Sequence changes in a minibinder against a Streptomyces DUF6415 protein

The target is a DUF6415 family natural product biosynthesis protein from Streptomyces.

Target sequence: MDLAELEKLEEDLRGHIALLLPGARAAAGRLWSGGIEAHRMAARLDGIERQTRQGLGPGALSAHVQVQQLARDCQYLLARHTAEARR

Starting binder sequence: DSEEEIEEMQKELAALDAEFLAKMANGGGDDDEEELVELARRQLVLVLKILRRIFRIEAEAEEEEQ

This is the structural model for those sequences.
Amino acid sequence: MDLAELEKLEEDLRGHIALLLPGARAAAGRLWSGGIEAHRMAARLDGIERQTRQGLGPGALSAHVQVQQLARDCQYLLARHTAEARR
Amino acid sequence: DSEEEIEEMQKELAALDAEFLAKMANGGGDDDEEELVELARRQLVLVLKILRRIFRIEAEAEEEEQ
């Protein structure tokens, strides 16, 4: 994919993440704070937030990897959303 | 059907992940960058297909609840 396509995907994925992140933060807040699950989830959400603030790197590899990571982050957040709906 | 398709795509993605990691571990230098870019592109395309499929399932579930 070219840089313009990757930039459009980045913008779209950041938008989806922004919609899902508050719900995931709220779900993390409902977990027992001393448990490993709560720590793991909080760390993942912190990483997702940092990733969304990064611009695309200058190289083809870094740009593809960054957009791919955003897509995987979005998938993770969506899975959390579905799991919470089933509780 | 939809869940089977997602599982198949996730298995394909896991194979691509293993191939990407193997090239990273065995790469002799920067000359492998084009191969890594192509693997990363294939991973991206597949992750996006999975994500779009999941969004479709969520939309269908919401329609049934209404």

All structures and effects on binding are computed estimates, presumably reasonable but not measured.

The first variant, V47E, replaces a valine in the binder's second helix that rests against target Ala71 and Arg72. When it is modeled, the complex is about as stable as before, so the starting design remains the current lead. Glu47 keeps those contacts, reaches target Gln68 and forms a salt bridge with Arg72. However, binder Leu13 loses Arg72 and the backbone of binder Ala40 loses its hydrogen bond to Gln68, which may cancel the gain.

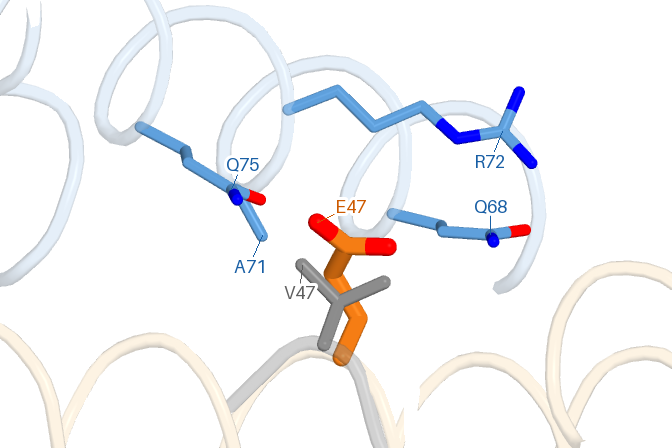
V47E with target Gln68, Ala71, Arg72 and Gln75, showing the old side chain in gray, the new one in orange and target residues in blue. Only one of the repeated predictions is pictured each time, with dashes for its possible hydrogen bonds; a bond that most other predictions lack is treated as absent in the text.

L36M alters a second-helix leucine that touches target Leu61. Carrying it, the binder is expected to attach about as firmly as the current lead. Met36 also meets Leu61, suggesting that either nonpolar side chain covers it adequately.

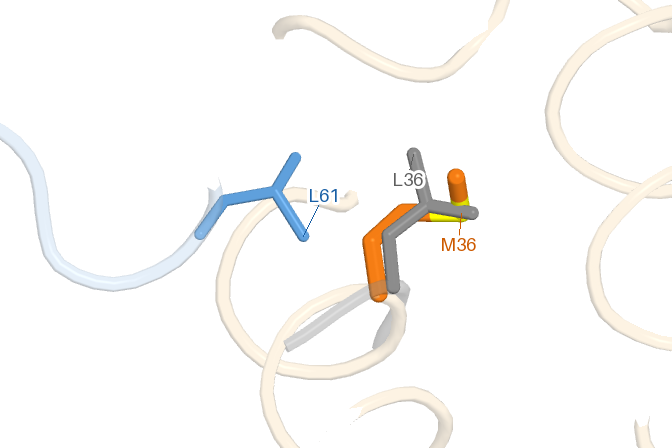
L36M beside target Leu61.

L44F+F55M changes two residues of the same helix: Leu44 contacts target Met1, Val67 and Gln68, and Phe55 contacts target His16 and Leu78. Per the model, the pair probably lowers affinity sharply. The binder cannot be placed reliably, so its new contacts are unknown. Phenylalanine may be too bulky at position 44, but this variant does not separate the changes.

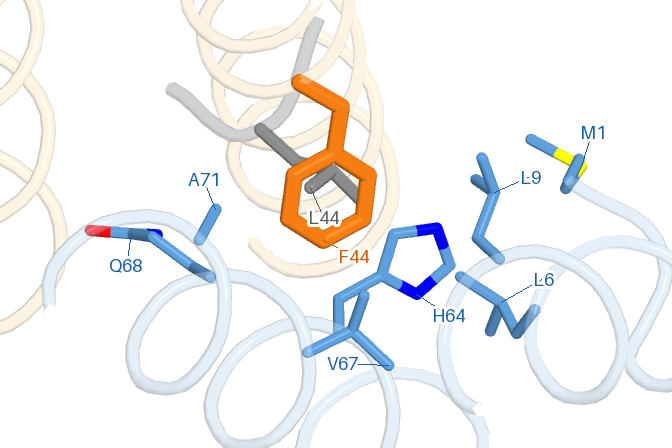
L44F with target Met1, Leu6, Leu9, His64, Val67, Gln68 and Ala71.

Q43L+L44K replaces the same leucine along with binder Gln43, which hydrogen-bonds to target Gln68. For this pair, predicted binding gets much worse, and no dependable bound arrangement emerges. Leucine's side chain cannot supply the hydrogen bond, and lysine brings charge to a largely nonpolar patch. Either could be responsible.

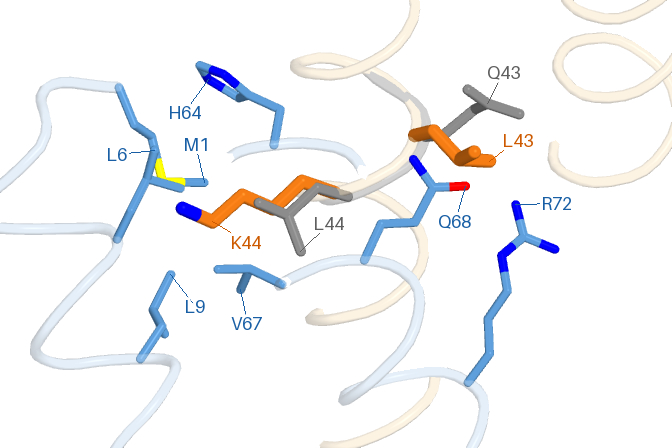
Q43L+L44K overlaid on the earlier design's pose, with target Met1, Leu6, Leu9, His64, Val67, Gln68 and Arg72.

L44Q+I54R exchanges binder Leu44, seated against target Met1, Val67 and Gln68, and binder Ile54, which touches target Leu78. The prediction classes it as affinity-reducing. Gln44 retains only Val67, Arg54 merely grazes Leu78, and binder Ala40 loses its backbone hydrogen bond. Polar side chains probably cover these nonpolar surfaces poorly, though each change's share is unknown.

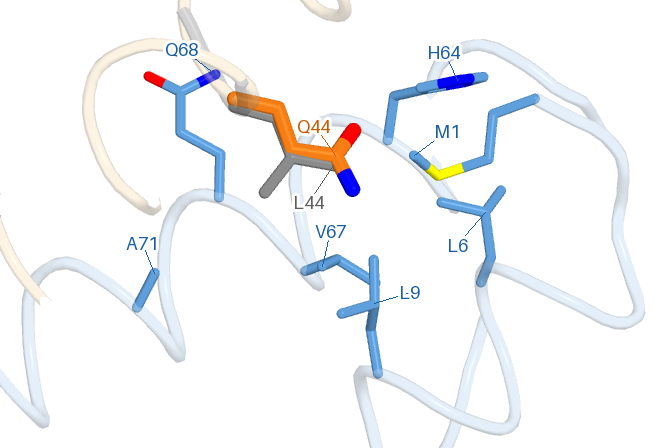
L44Q with target Met1, Leu6, Leu9, His64, Val67, Gln68 and Ala71.

L51H replaces a second-helix leucine lying against target Cys74 and Gln75. In the model, the complex is strongly destabilized. His51 keeps Cys74 and hydrogen-bonds to target His16, but it leaves Gln75, while binder Phe55 loses His16 and binder Leu13 loses target Arg72. The new bond apparently cannot repay the cost of burying a polar ring where leucine fits.

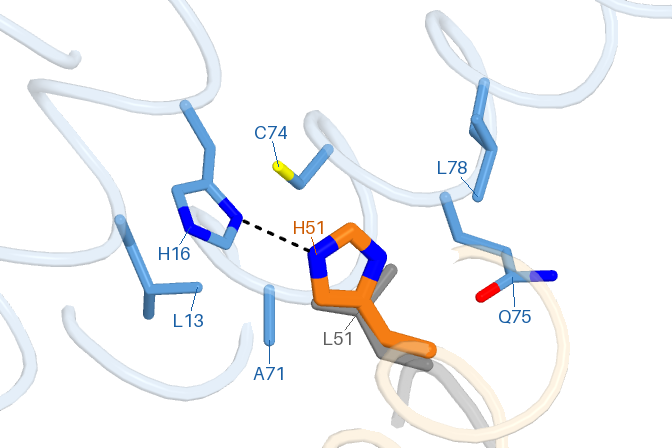
L51H with target Leu13, His16, Ala71, Cys74, Gln75 and Leu78.

R41L changes a second-helix arginine that leans on target His64. With it, the binder is predicted to attach far less firmly. Leu41 keeps His64 and adds target Met1, while the distant binder Glu58 loses its hydrogen bond to target Thr82. The local contacts do not explain so large a drop.

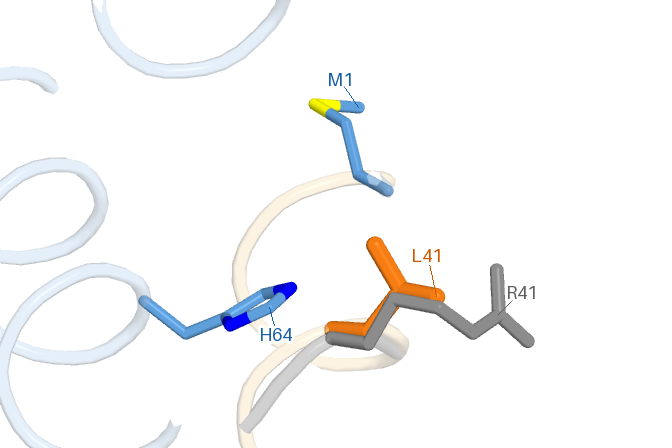
R41L with target Met1 and His64.

E33I+R41H replaces that arginine beside target His64 together with binder Glu33, which only brushes target Leu61. According to the model, affinity probably falls. Ile33 remains marginal, and His41 touches target Met1 and His64. The resemblance to Leu41 hints at position 41 as the cause without establishing it.

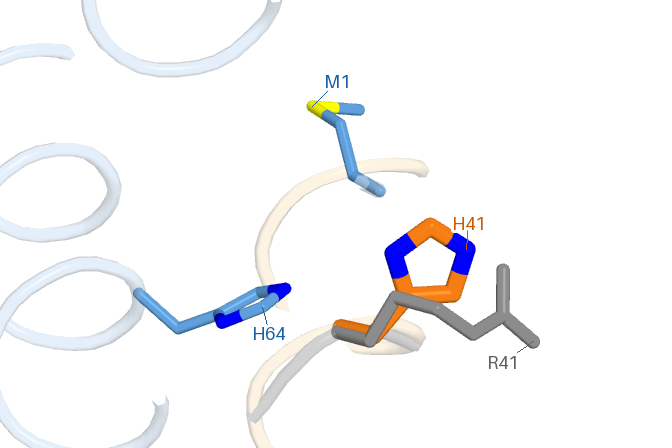
R41H with target Met1 and His64.

I54M alters the isoleucine late in the second helix that contacts target Leu78. Here, predicted binding gets much better, and the variant becomes the current lead. Met54 spans target Gln75, Leu78 and Ala79, and binder Glu58 now lies against target His81 and hydrogen-bonds to it. The longer, unbranched side chain probably reaches surface on the target helix that isoleucine leaves uncovered.

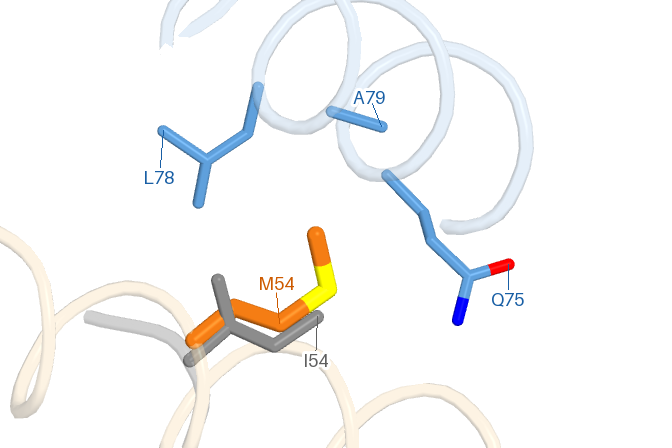
I54M with target Gln75, Leu78 and Ala79.

L36V+A40K, made with Met54 in place, changes binder Leu36, which touches target Leu61, and binder Ala40, whose backbone bonds to target Gln68. Its computed effect is affinity-reducing. Both interactions persist and Lys40 reaches target Val65, but Phe20 in the binder's first helix loses Leu61. Thinner nonpolar cover there may be the reason, and either change could contribute.

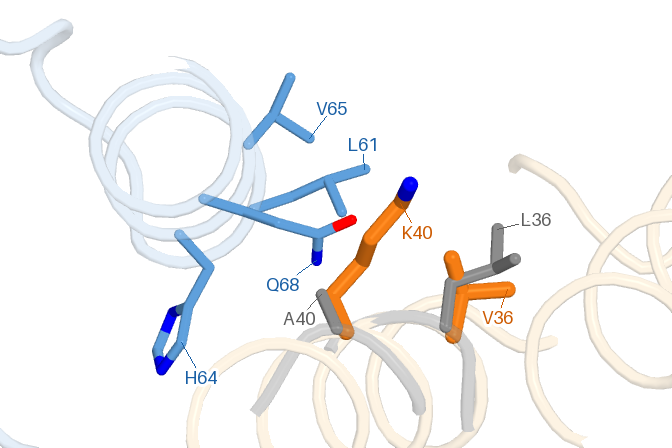
L36V+A40K with target Leu61, His64, Val65 and Gln68.

F55M replaces a phenylalanine that, in the current lead, contacts target His16, Cys74 and Leu78. When it is modeled alone, the complex is essentially as stable, and the change is not kept. Met55 retains His16 and Leu78, so an aromatic ring appears dispensable. This points to L44F in the earlier pair, although that variant lacks Met54.

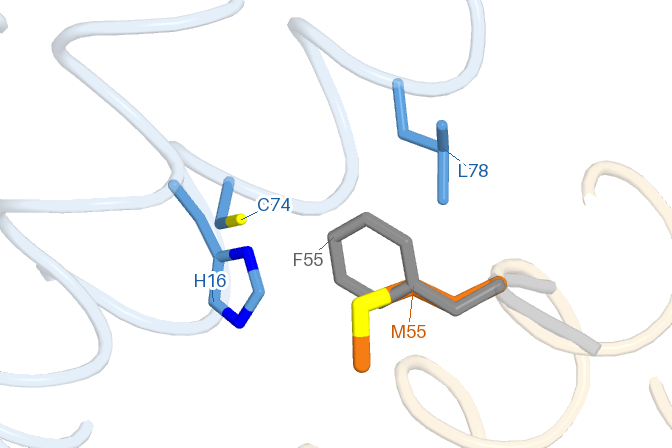
F55M with target His16, Cys74 and Leu78.

M54V shortens the binder side chain that spans target Gln75, Leu78 and Ala79. Carrying valine, the binder is expected to hold much less firmly. Val54 reaches only Leu78, binder Glu58 no longer rests against target His81, and binder Glu3 loses a salt bridge to target Arg86. The result supports a need for nonpolar reach at position 54.

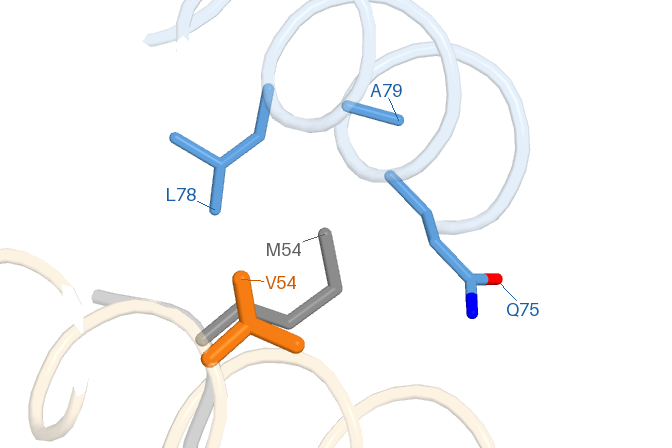
M54V with target Gln75, Leu78 and Ala79.

R41W puts tryptophan in place of the binder arginine next to target His64. The model indicates that this probably lowers affinity. Trp41 contacts His64 and target Met1, while binder Leu44 loses Met1. Like leucine and histidine here, tryptophan presses on Met1, so added bulk against that residue may be unfavorable.

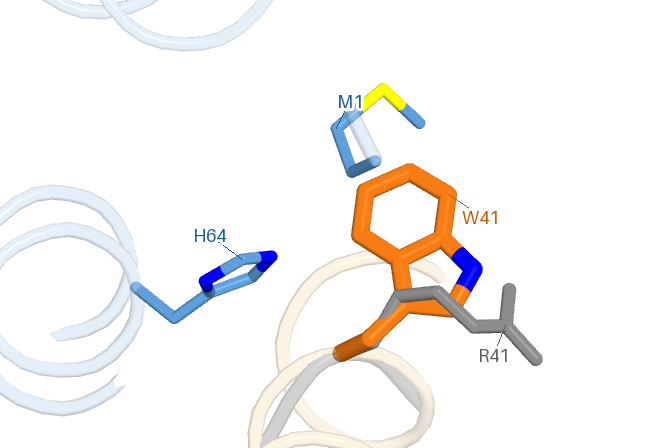
R41W with target Met1 and His64.

R41S trades the same arginine, with its contact to target His64, for a small polar residue. In this case predicted binding stays about where it was, and the current lead stands. Ser41 gives up His64 and hydrogen-bonds to the backbone of target Met1, while binder Ala40 and Gln43 lose their bonds to target Gln68. Serine may be tolerated because it does not crowd Met1.

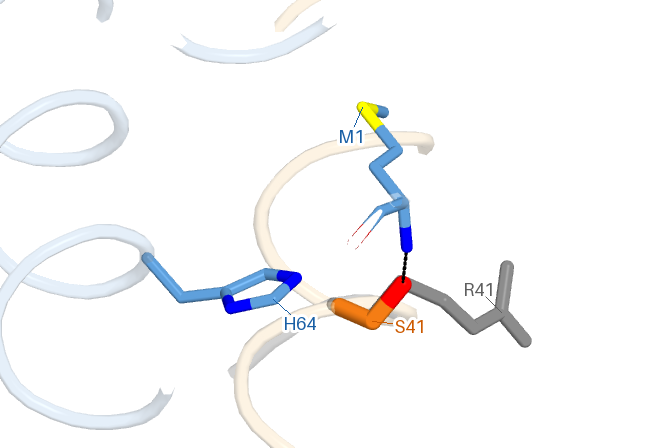
R41S with target Met1 and His64.

Q10Y+Q43K changes binder Gln10, a first-helix residue that skims target Gln75, and binder Gln43, a hydrogen-bond partner of target Gln68. The pair is predicted to be affinity-reducing. Tyr10 stays peripheral, whereas Lys43 touches Gln68 without bonding to it and sits near target Arg72. Binder Ala40 also loses its bond to Gln68. Charge repulsion and lost hydrogen bonds are plausible causes, though the tyrosine cannot be excluded.

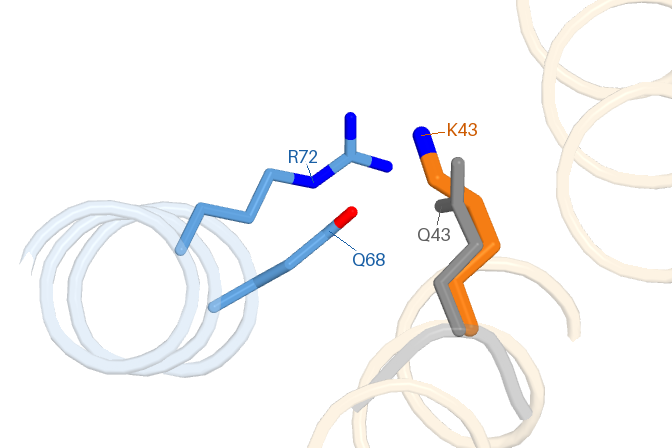
Q43K with target Gln68 and Arg72.

L46T+F55M alters binder Leu46, which has no persistent target contact, and binder Phe55, which meets target His16, Cys74 and Leu78. The modeled complex is about equally stable, and neither change is retained. Thr46 stays out of the interface and Met55 makes only glancing contact with His16 and Leu78, again suggesting some latitude at position 55.

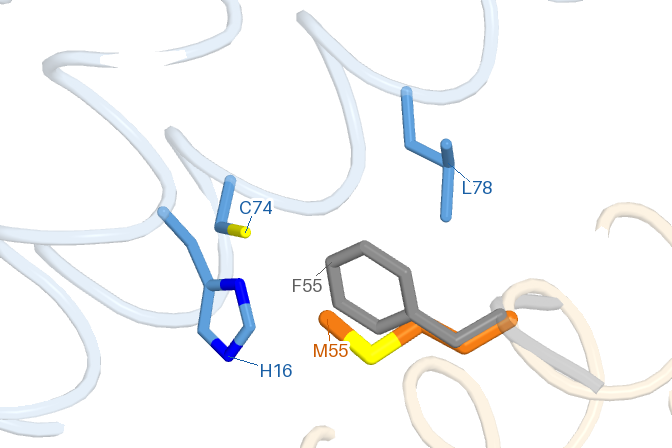
F55M with target His16, Cys74 and Leu78.

D1S+Q10E replaces the binder's terminal Asp1, which makes no lasting target contact, and its Gln10, at the fringe of target Gln75. With both changes, the binder is predicted to attach more firmly, and this variant becomes the current lead. Glu10 hydrogen-bonds to Gln75 and binder Leu51 gains target Ala71, although binder Glu3 loses its salt bridge and binder Glu58 its close fit with target His81. The carboxylate is a good acceptor for glutamine's amide and may explain the gain, but Ser1, while not in steady contact, could also contribute.

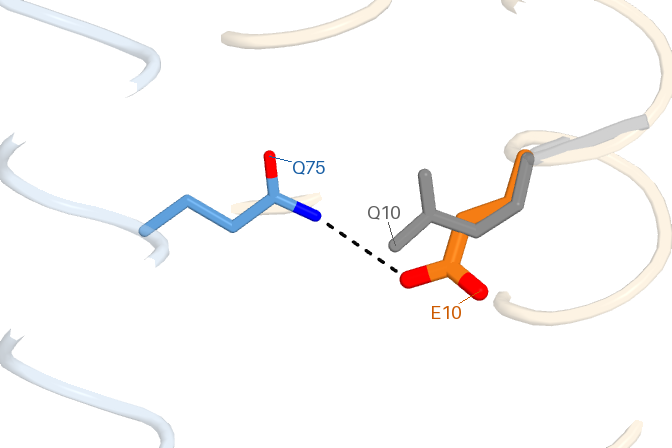
Q10E beside target Gln75.

The best design overall carries D1S+Q10E+I54M. It is predicted to bind far better than the starting design, with a confidently modeled interface.

Final binder sequence: SSEEEIEEMEKELAALDAEFLAKMANGGGDDDEEELVELARRQLVLVLKILRRMFRIEAEAEEEEQ

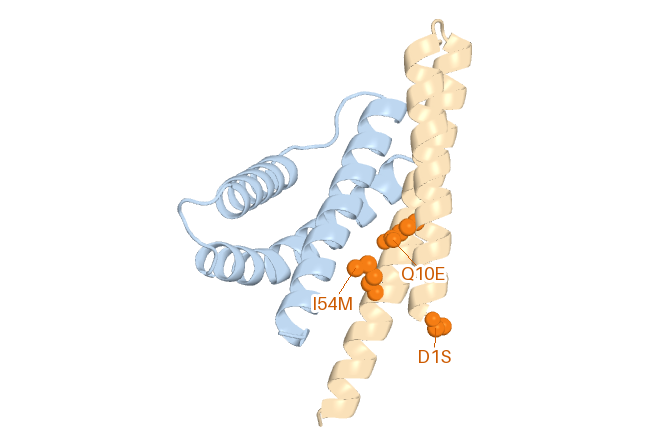
The final complex, with the target in pale blue, the binder in pale orange and the side chains changed by D1S+Q10E+I54M as orange spheres.

The predictions favor a binder whose second helix presents a largely nonpolar face. Binder Leu44 lies by target Met1 and Val67, Leu48 by target Leu9, and Leu51 by target Ala71, Cys74 and Gln75. The clearest gain comes from a long, flexible, nonpolar methionine at binder position 54, spanning target Gln75, Leu78 and Ala79. Binder Phe20, Leu36 and Val37 cover target Leu61, and methionine is tolerated at binder positions 36 and 55. Polar partners flank this face: binder Gln43 and the Ala40 backbone for target Gln68, binder Asp17 for target Arg72 and, probably usefully, binder Glu10 for target Gln75.

The predictions disfavor histidine at binder position 51, a short side chain at 54, and bulky nonpolar residues at 41, where arginine or serine serves. Paired changes suggest, less directly, avoiding aromatic or polar residues at 44 and positive charge at 43, near target Arg72. A new hydrogen bond or salt bridge does not by itself improve predicted binding, particularly when it displaces existing contacts.